Target, an HIT domain-containing protein from Pseudomonadota: MASINGFNLHERLAADTLSLGRSRLCELRLMNDSTWPWVILVPMRAGIGEIYQLDEADQQRLLWESSELSRGMMVLFAGDKMNVAALGNMVPQLHLHHIVRFEGDPAWPAPVWGKQAPVAYDDAGLARVREQLAPVVAKLQS

Starting minibinder: MTTAEVVERLYRNDDVDRRKRLVKDHVRSKFGDDIEYVFVSTEFDGDDLIQRVRAVDADGNEYQMEQRVTQEELAEFLAPQ

In silico complex, binder last:
């Protein structure tokens, strides 16, 4: 069984990312590019492509989860900025990117898309970042 | 203070900009004044934080360090200024 109330993660998101588990509202996905700390929230609601299509309670919950994820990531990585974006032209399923940006990172000050080929996590790096993010993920389950 | 309480206080009260400045100052004391960029990654080891830092100077040279921050040091950092 692949769904919660008809929700299925889009195949391209599943292919490009690694699971970090679930919050109360969202599937959490780590972008498989170790160049940036990069986590995606995917609300577990069928047929949702835009934030306004969520009901009011889910919109409020998404914002809270996005804000708390952003806070935890900034604490963990001491970034210069958080970039938050929903870019649905290729993958229309609603997914909200959270990317810690550093002055001097390979794309600064531009958005990260289109700047370089992804640098996949190796096994040790993946284990490490999963362990780092675990307290943040746990907070989002409340 | 328990580990869970330290983590919660950090997430609610950390001044990321101040912490980044302190990290940068520490890196400069170790490796030189021409450090331009720092990249930080934080892990938890019981009640302590482990900060892993990669730094880049103006010439593009890279340096790495690891710093353990004890629960007591965190409490002092998070105290009102």
């Amino acid at each position: 069984m692949a769904s919660i109330n008809g929700f299925n993660l889009h195949e391209r998101l599943a292919a490009d990312t690694l699971s970090l588990g679930r919050s109360r509202l969202c599937e959490l996905r780590l972008m498989n590019d170790s160049t940036w700390p990069w986590v995606i929230l995917v609300p577990m609601r069928a047929g949702i492509g835009e934030i306004y299509q969520l009901d009011e309670a889910d919109q409020q919950r998404l914002l809270w989860e996005s804000s708390e994820l952003s806070r935890g990531m900034m604490v963990l990585f001491a970034g210069d900025k958080m970039n938050v974006a929903a870019l649905g032209n290729m993958v229309p399923q609603l997914h909200l990117h959270h990317i810690v940006r550093f002055e001097g990172d390979p794309a600064w000050p531009a958005p990260v898309w289109g700047k370089q080929a992804p640098v996949a996590y190796d096994d040790a790096g993946l284990a490490r970042v999963r362990e780092q993010l675990a307290p943040v993920v746990a907070k989002l389950q409340s | 203070m328990t580990t869970a309480e330290v983590v919660e206080r950090l997430y609610r009260n950390d001044d990321v900009d101040r912490r980044k400045r302190l990290v940068k100052d520490h890196v400069r004391s170790k490796f030189g004044d021409d450090i331009e960029y720092v990249f930080v990654s934080t892990e938890f080891d019981g009640d302590d934080l482990i900060q892993r830092v990669r730094a880049v100077d103006a010439d593009g040279n890279e340096y790495q360090m690891e710093q353990r921050v004890t629960q007591e040091e965190l409490a002092e950092f998070l105290a009102p200024q």

All structures and outcomes here are computed predictions, and none has been checked by experiment.

## Mutant 1

Does the binder with K20→E and F44→Y show enhanced affinity over the starting design, our first incumbent?

Prediction: No, greatly diminished. In the incumbent, K20 forms a salt bridge with target D80 and a hydrogen bond to the target's A78 backbone, while binder F44 rests against target L76. The mutant cannot be placed reliably. Glutamate plausibly repels D80, though the added tyrosine hydroxyl may also matter.

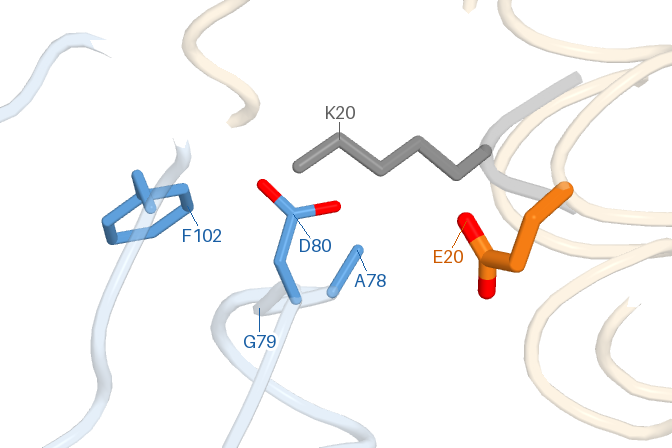
K20→E overlaid on the incumbent's pose, with the old side chain gray, the new one orange, and target A78, G79, D80 and F102 blue. Each close-up shows one of several predicted models, with close polar atoms joined by dashes; a bond that most other predictions lack is treated as absent in the text.

## Mutant 2

Would R19→Y with F39→I strengthen the binder's grip?

Prediction: No, it weakens the grip severely. R19, on the binder's second helix, hydrogen-bonds to the backbone of target V75. F39, on its first strand, lies against target F102, G104 and D105. No dependable complex emerges, perhaps because isoleucine cannot cover that patch as a flat ring does.

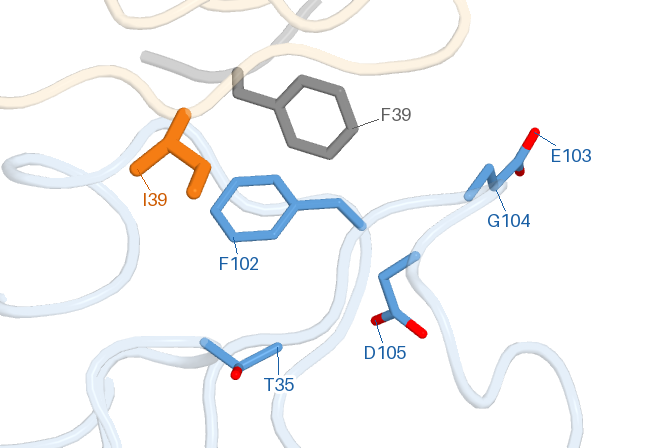
F39→I beside target F102, E103, G104 and D105.

## Mutant 3

In your view, do V7→A and L10→M make the binder stick better?

Prediction: No, they make binding worse. On the binder's first helix, V7 touches target P135 and L10 touches target V75. The new contacts are uncertain, but a smaller alanine and a more flexible methionine could each loosen this hydrophobic fit.

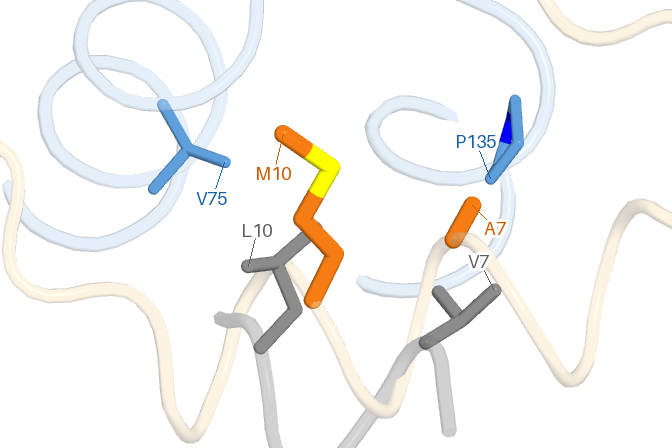
V7→A and L10→M with target V75 and P135.

## Mutant 4

Is L10→I with R12→D an improvement over the incumbent?

Prediction: No, it is a large step backward. Binder R12 sits near the like-charged target K139, so aspartate looks attractive, yet the mutant finds no convincing position. Branched isoleucine may fit target V75 poorly, or aspartate may destabilize the binder's first helix.

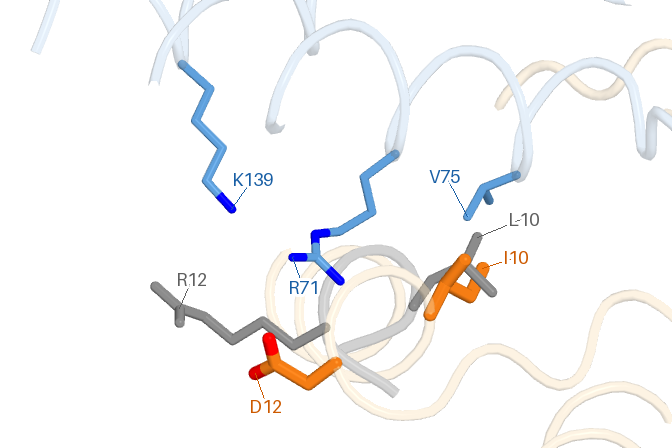
L10→I and R12→D with target R71, V75 and K139.

## Mutant 5

If you try R12→E with F39→N, what do you anticipate?

Prediction: A steep decline in binding. Glutamate should relieve the repulsion from target K139, but small, polar asparagine replaces the ring that meets target F102. That loss may outweigh any benefit, although there is no trustworthy structure to show it.

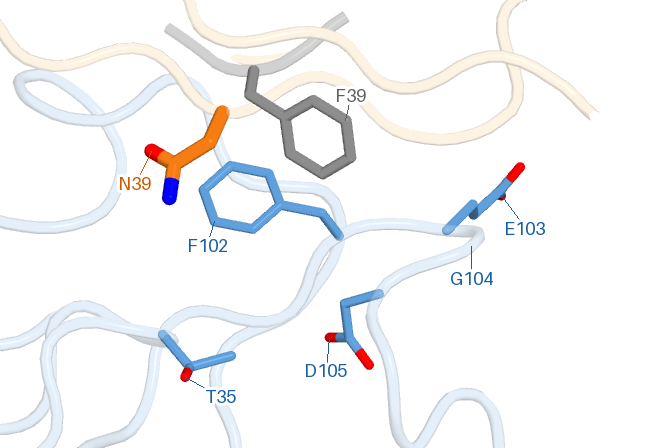
F39→N beside target F102, E103, G104 and D105.

## Mutant 6

Does the mutant with K20→R and E73→S show enhanced affinity?

Prediction: Yes, greatly enhanced, and it becomes the incumbent. Binder R20 keeps lysine's bonds to target A78 and D80 and adds packing against target G79, D80 and F102. Nearby, binder K24 gains salt bridges to target D80 and E103. Arginine's broad guanidinium group is the likelier cause, since binder position 73, in the third helix, makes no lasting target contact either way, but neither swap is tested alone.

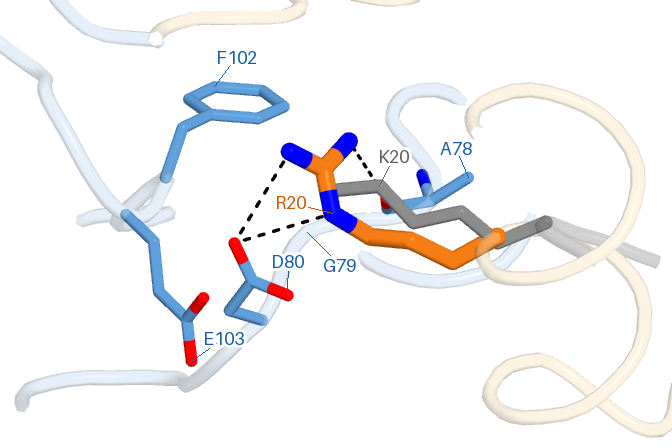
K20→R among target A78, G79, D80, F102 and E103.

## Mutant 7

Would D14→Q with R19→A tighten the hold on the target?

Prediction: No, it loosens it sharply. The binder's loop residue D14 leans on target V75, and its R19 hydrogen-bonds to the backbone of target M74 and V75. The mutant's placement is unresolved, but alanine is probably too short to reach this stretch of helix.

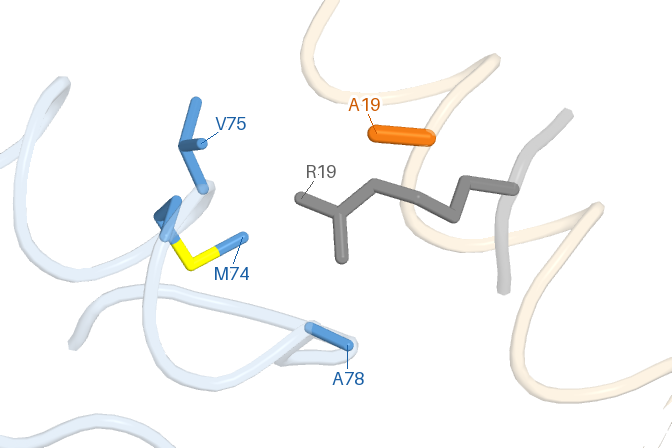
R19→A near target M74, V75 and A78.

## Mutant 8

What do you think: do Y11→L and F39→S help the binder stick?

Prediction: No, binding is much worse. Binder Y11 spans target G72, V75, V136 and K139, while binder F39 meets target P37 and F102. With both rings gone, no credible complex forms. All three mutants lacking F39 fare badly, which suggests that its ring matters, though each carries a second swap.

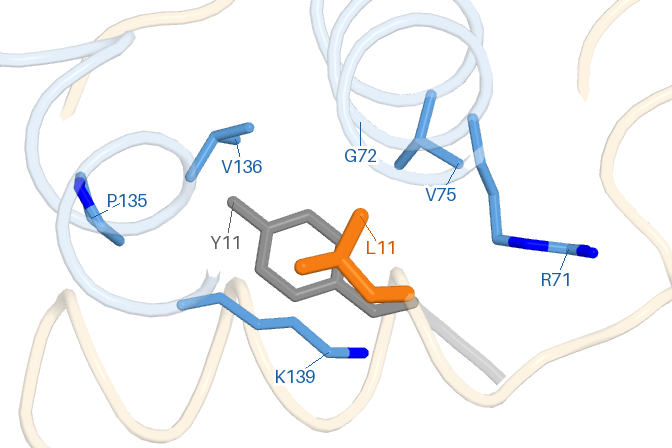
Y11→L amid target G72, V75, V136 and K139.

## Mutant 9

Is R19→F with R20→I a step up from the incumbent?

Prediction: No, it is on par, and the incumbent stays. The arginines' backbone hydrogen bonds disappear, along with binder R20's salt bridge to target D80. Instead, binder F19 covers target V75, and binder I20 settles against target M74 and A78. Hydrophobic packing apparently makes up for the lost polar bonds.

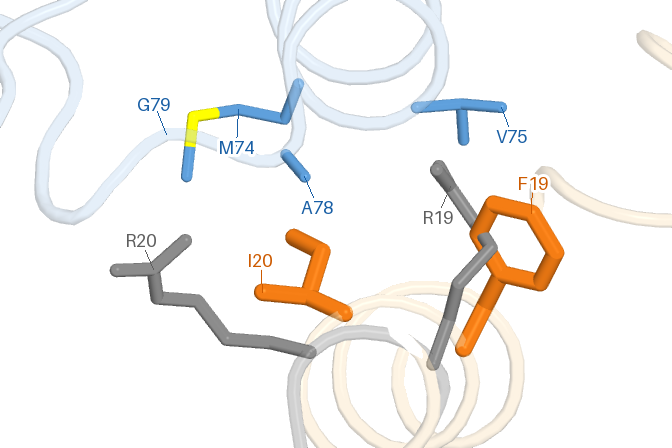
R19→F and R20→I near target M74, V75, A78 and G79, with the old binder overlaid on the new pose.

## Mutant 10

What would you expect from R20→I with T42→F?

Prediction: A large drop in binding. T42, on the binder's first strand, nestles against target L76 and hydrogen-bonds to that residue's backbone and to target Q132. The mutant has no reliable docking. Because I20 is tolerated alongside F19, suspicion falls on the bulky F42, which may crowd this close backbone approach.

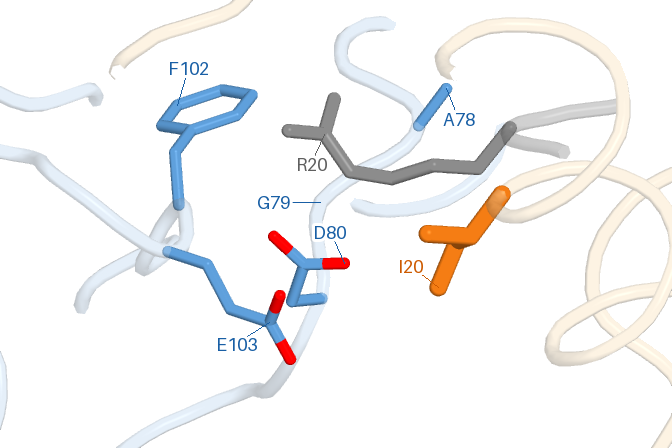
R20→I overlaid on the incumbent's pose, near target A78, D80 and F102.

## Mutant 11

Do V40→P and E43→D, both on the first strand, enhance affinity?

Prediction: Yes, enhanced, and both swaps carry forward. Where valine touches target F77 and A78, proline touches A78 and F102. The shorter acid at binder position 43 keeps its contact with target Q132, adds a hydrogen bond to it and reaches target R128. Together these gains seem to outweigh the loss of binder K24's salt bridges.

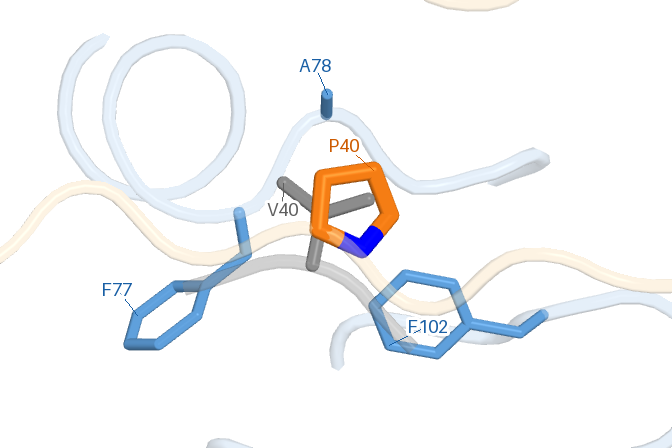
V40→P beside target F77, A78 and F102.

## Mutant 12

Would V7→L with Y11→I strengthen the grip?

Prediction: Yes, it strengthens binding, giving a new incumbent. Binder V7 reaches only target P135, whereas the longer leucine also reaches L76 and V136. Binder I11 gives up tyrosine's hydrogen bonds to the backbone of target E68 and G72 and sits against target R71 and V75. Elsewhere, the backbone of binder G46 gains a hydrogen bond to target E131. The aliphatic pair may simply fit these target helices better.

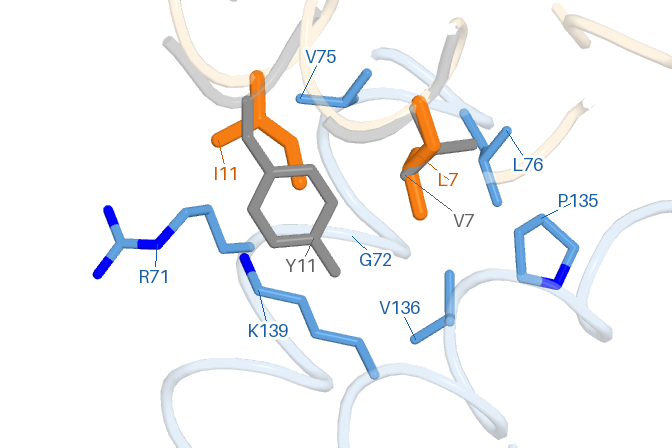
V7→L and Y11→I with target R71, V75, L76, P135 and V136.

## Mutant 13

Would you say P40→V and Q51→I make the binder stick better?

Prediction: No, they make binding far worse. Binder P40 contacts target A78 and F102, while Q51, on the binder's second strand, has no persistent target partner. The mutant's arrangement is uncertain, and valine serves in earlier incumbents, so the contacts do not explain so large a loss.

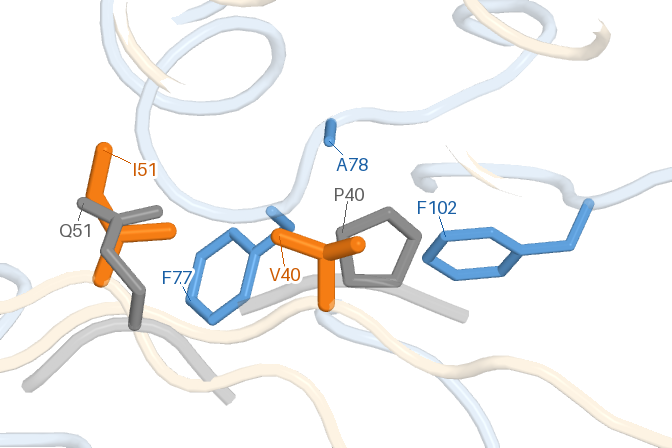
P40→V and Q51→I, with target F77, A78 and F102.

## Mutant 14

Is P40→V with D43→S an improvement?

Prediction: No, it is a major setback. Valine trades target F102 for F77, and serine only grazes target Q132, losing aspartate's hydrogen bond there and its contact with target R128. The bond from binder G46 to target E131 also goes. Weakening two points on one strand may unseat it.

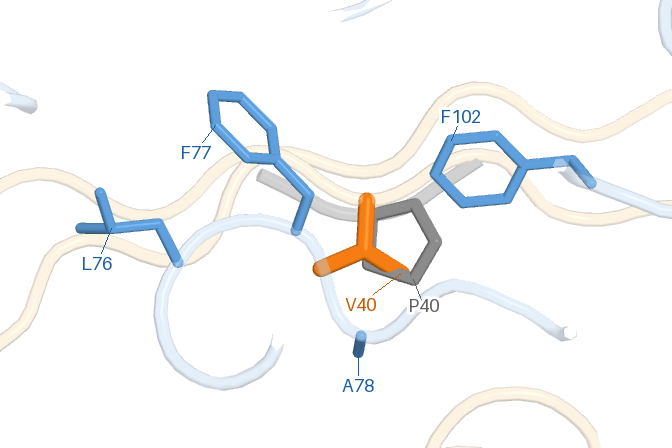
P40→V beside target L76, F77, A78 and F102.

## Mutant 15

What outcome do you anticipate for R18→E with D43→S?

Prediction: A sharp decline in binding. No well-defined complex results. Binder R18, in the second helix, makes no regular target contact, so the likelier cost is losing the acid beside target R128 and Q132. Still, reversing a charge could disturb the binder itself.

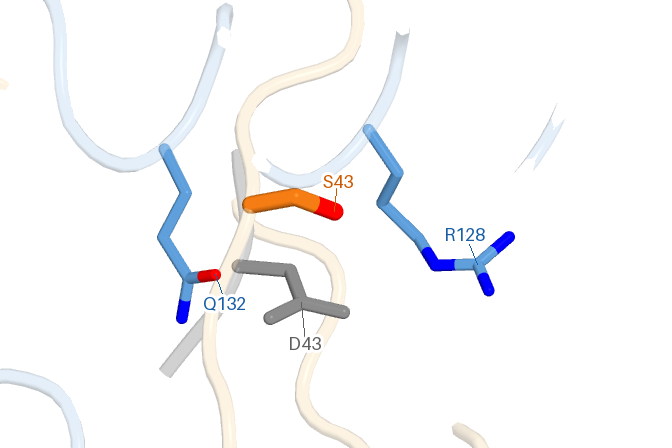
D43→S overlaid on the incumbent's pose, near target R128 and Q132.

## Mutant 16

Does the mutant with Y37→S and R52→E show higher affinity?

Prediction: No, much lower. On the binder's second strand, E52 turns a repulsion from target R128 into a salt bridge. On the first, however, serine only skims target E103 and G104, which tyrosine covers, and binder L7 and F44 lose some packing too. One favorable charge pair apparently cannot repay that lost surface.

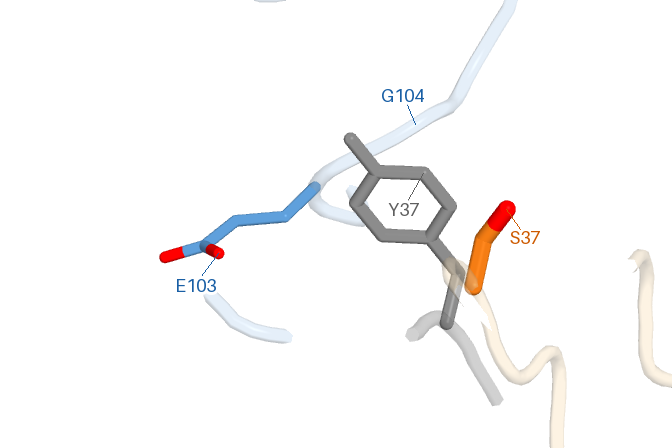
Y37→S beside target E103 and G104.

## Mutant 17

Would R20→L with P40→Y give a firmer grip?

Prediction: No, a far weaker one. Leucine cannot reproduce arginine's bonds to target A78 and D80, and tyrosine may be too large for proline's place against target A78 and F102. The mutant cannot be positioned with confidence, and since mutant 9 tolerates a hydrophobic residue at binder position 20, leucine need not be the culprit.

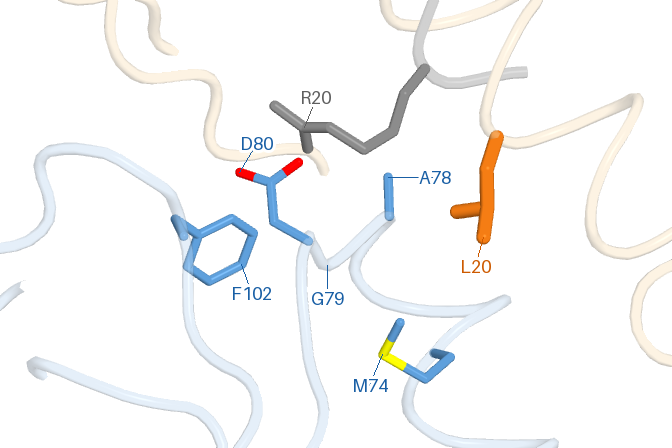
R20→L near target M74, A78, D80 and F102.

## What this target wants

The best design is mutant 12, which carries V7→L, Y11→I, K20→R, V40→P, E43→D and E73→S and is predicted to bind far better than the start.

Final sequence: MTTAEVLERLIRNDDVDRRRRLVKDHVRSKFGDDIEYVFPSTDFDGDDLIQRVRAVDADGNEYQMEQRVTQESLAEFLAPQ

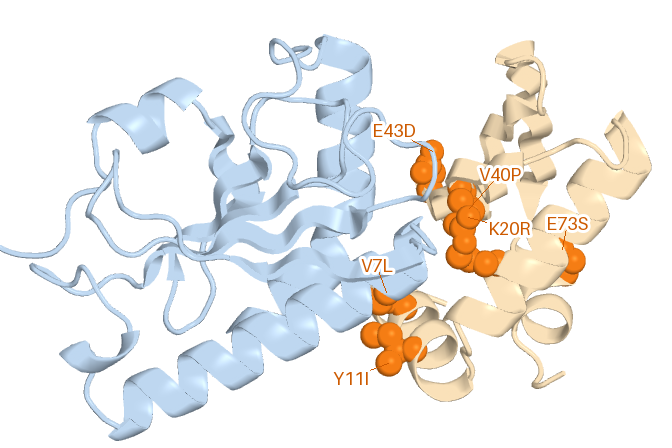
The final complex, with the target pale blue, the binder pale orange and side chains that differ from the start as orange spheres.

On the binder's first helix, the predictions favor aliphatic side chains, L7, L10 and I11, over the target patch formed by V75, L76, P135 and V136, with binder E8 pairing with target K139. On the second helix they favor long side chains: R19 bonds to the target's backbone, and R20 also reaches target D80. A hydrophobic pair there is tolerated without gain.

Along the binder's first strand, they favor aromatic Y37 and F39 against the target's F102–D105 loop, compact P40, small T42 and aromatic F44 at target L76, and D43 beside target R128 and Q132.

They disfavor shrinking the rings at binder positions 37 and 39, adding bulk at 40 or 42, truncating 19 or 43, and placing an acid at 20. Mutants that remove a like-charge pairing at binder position 12 or 52 while altering packing elsewhere also fare badly. Because every mutant carries two swaps, each of these single-position preferences remains an inference.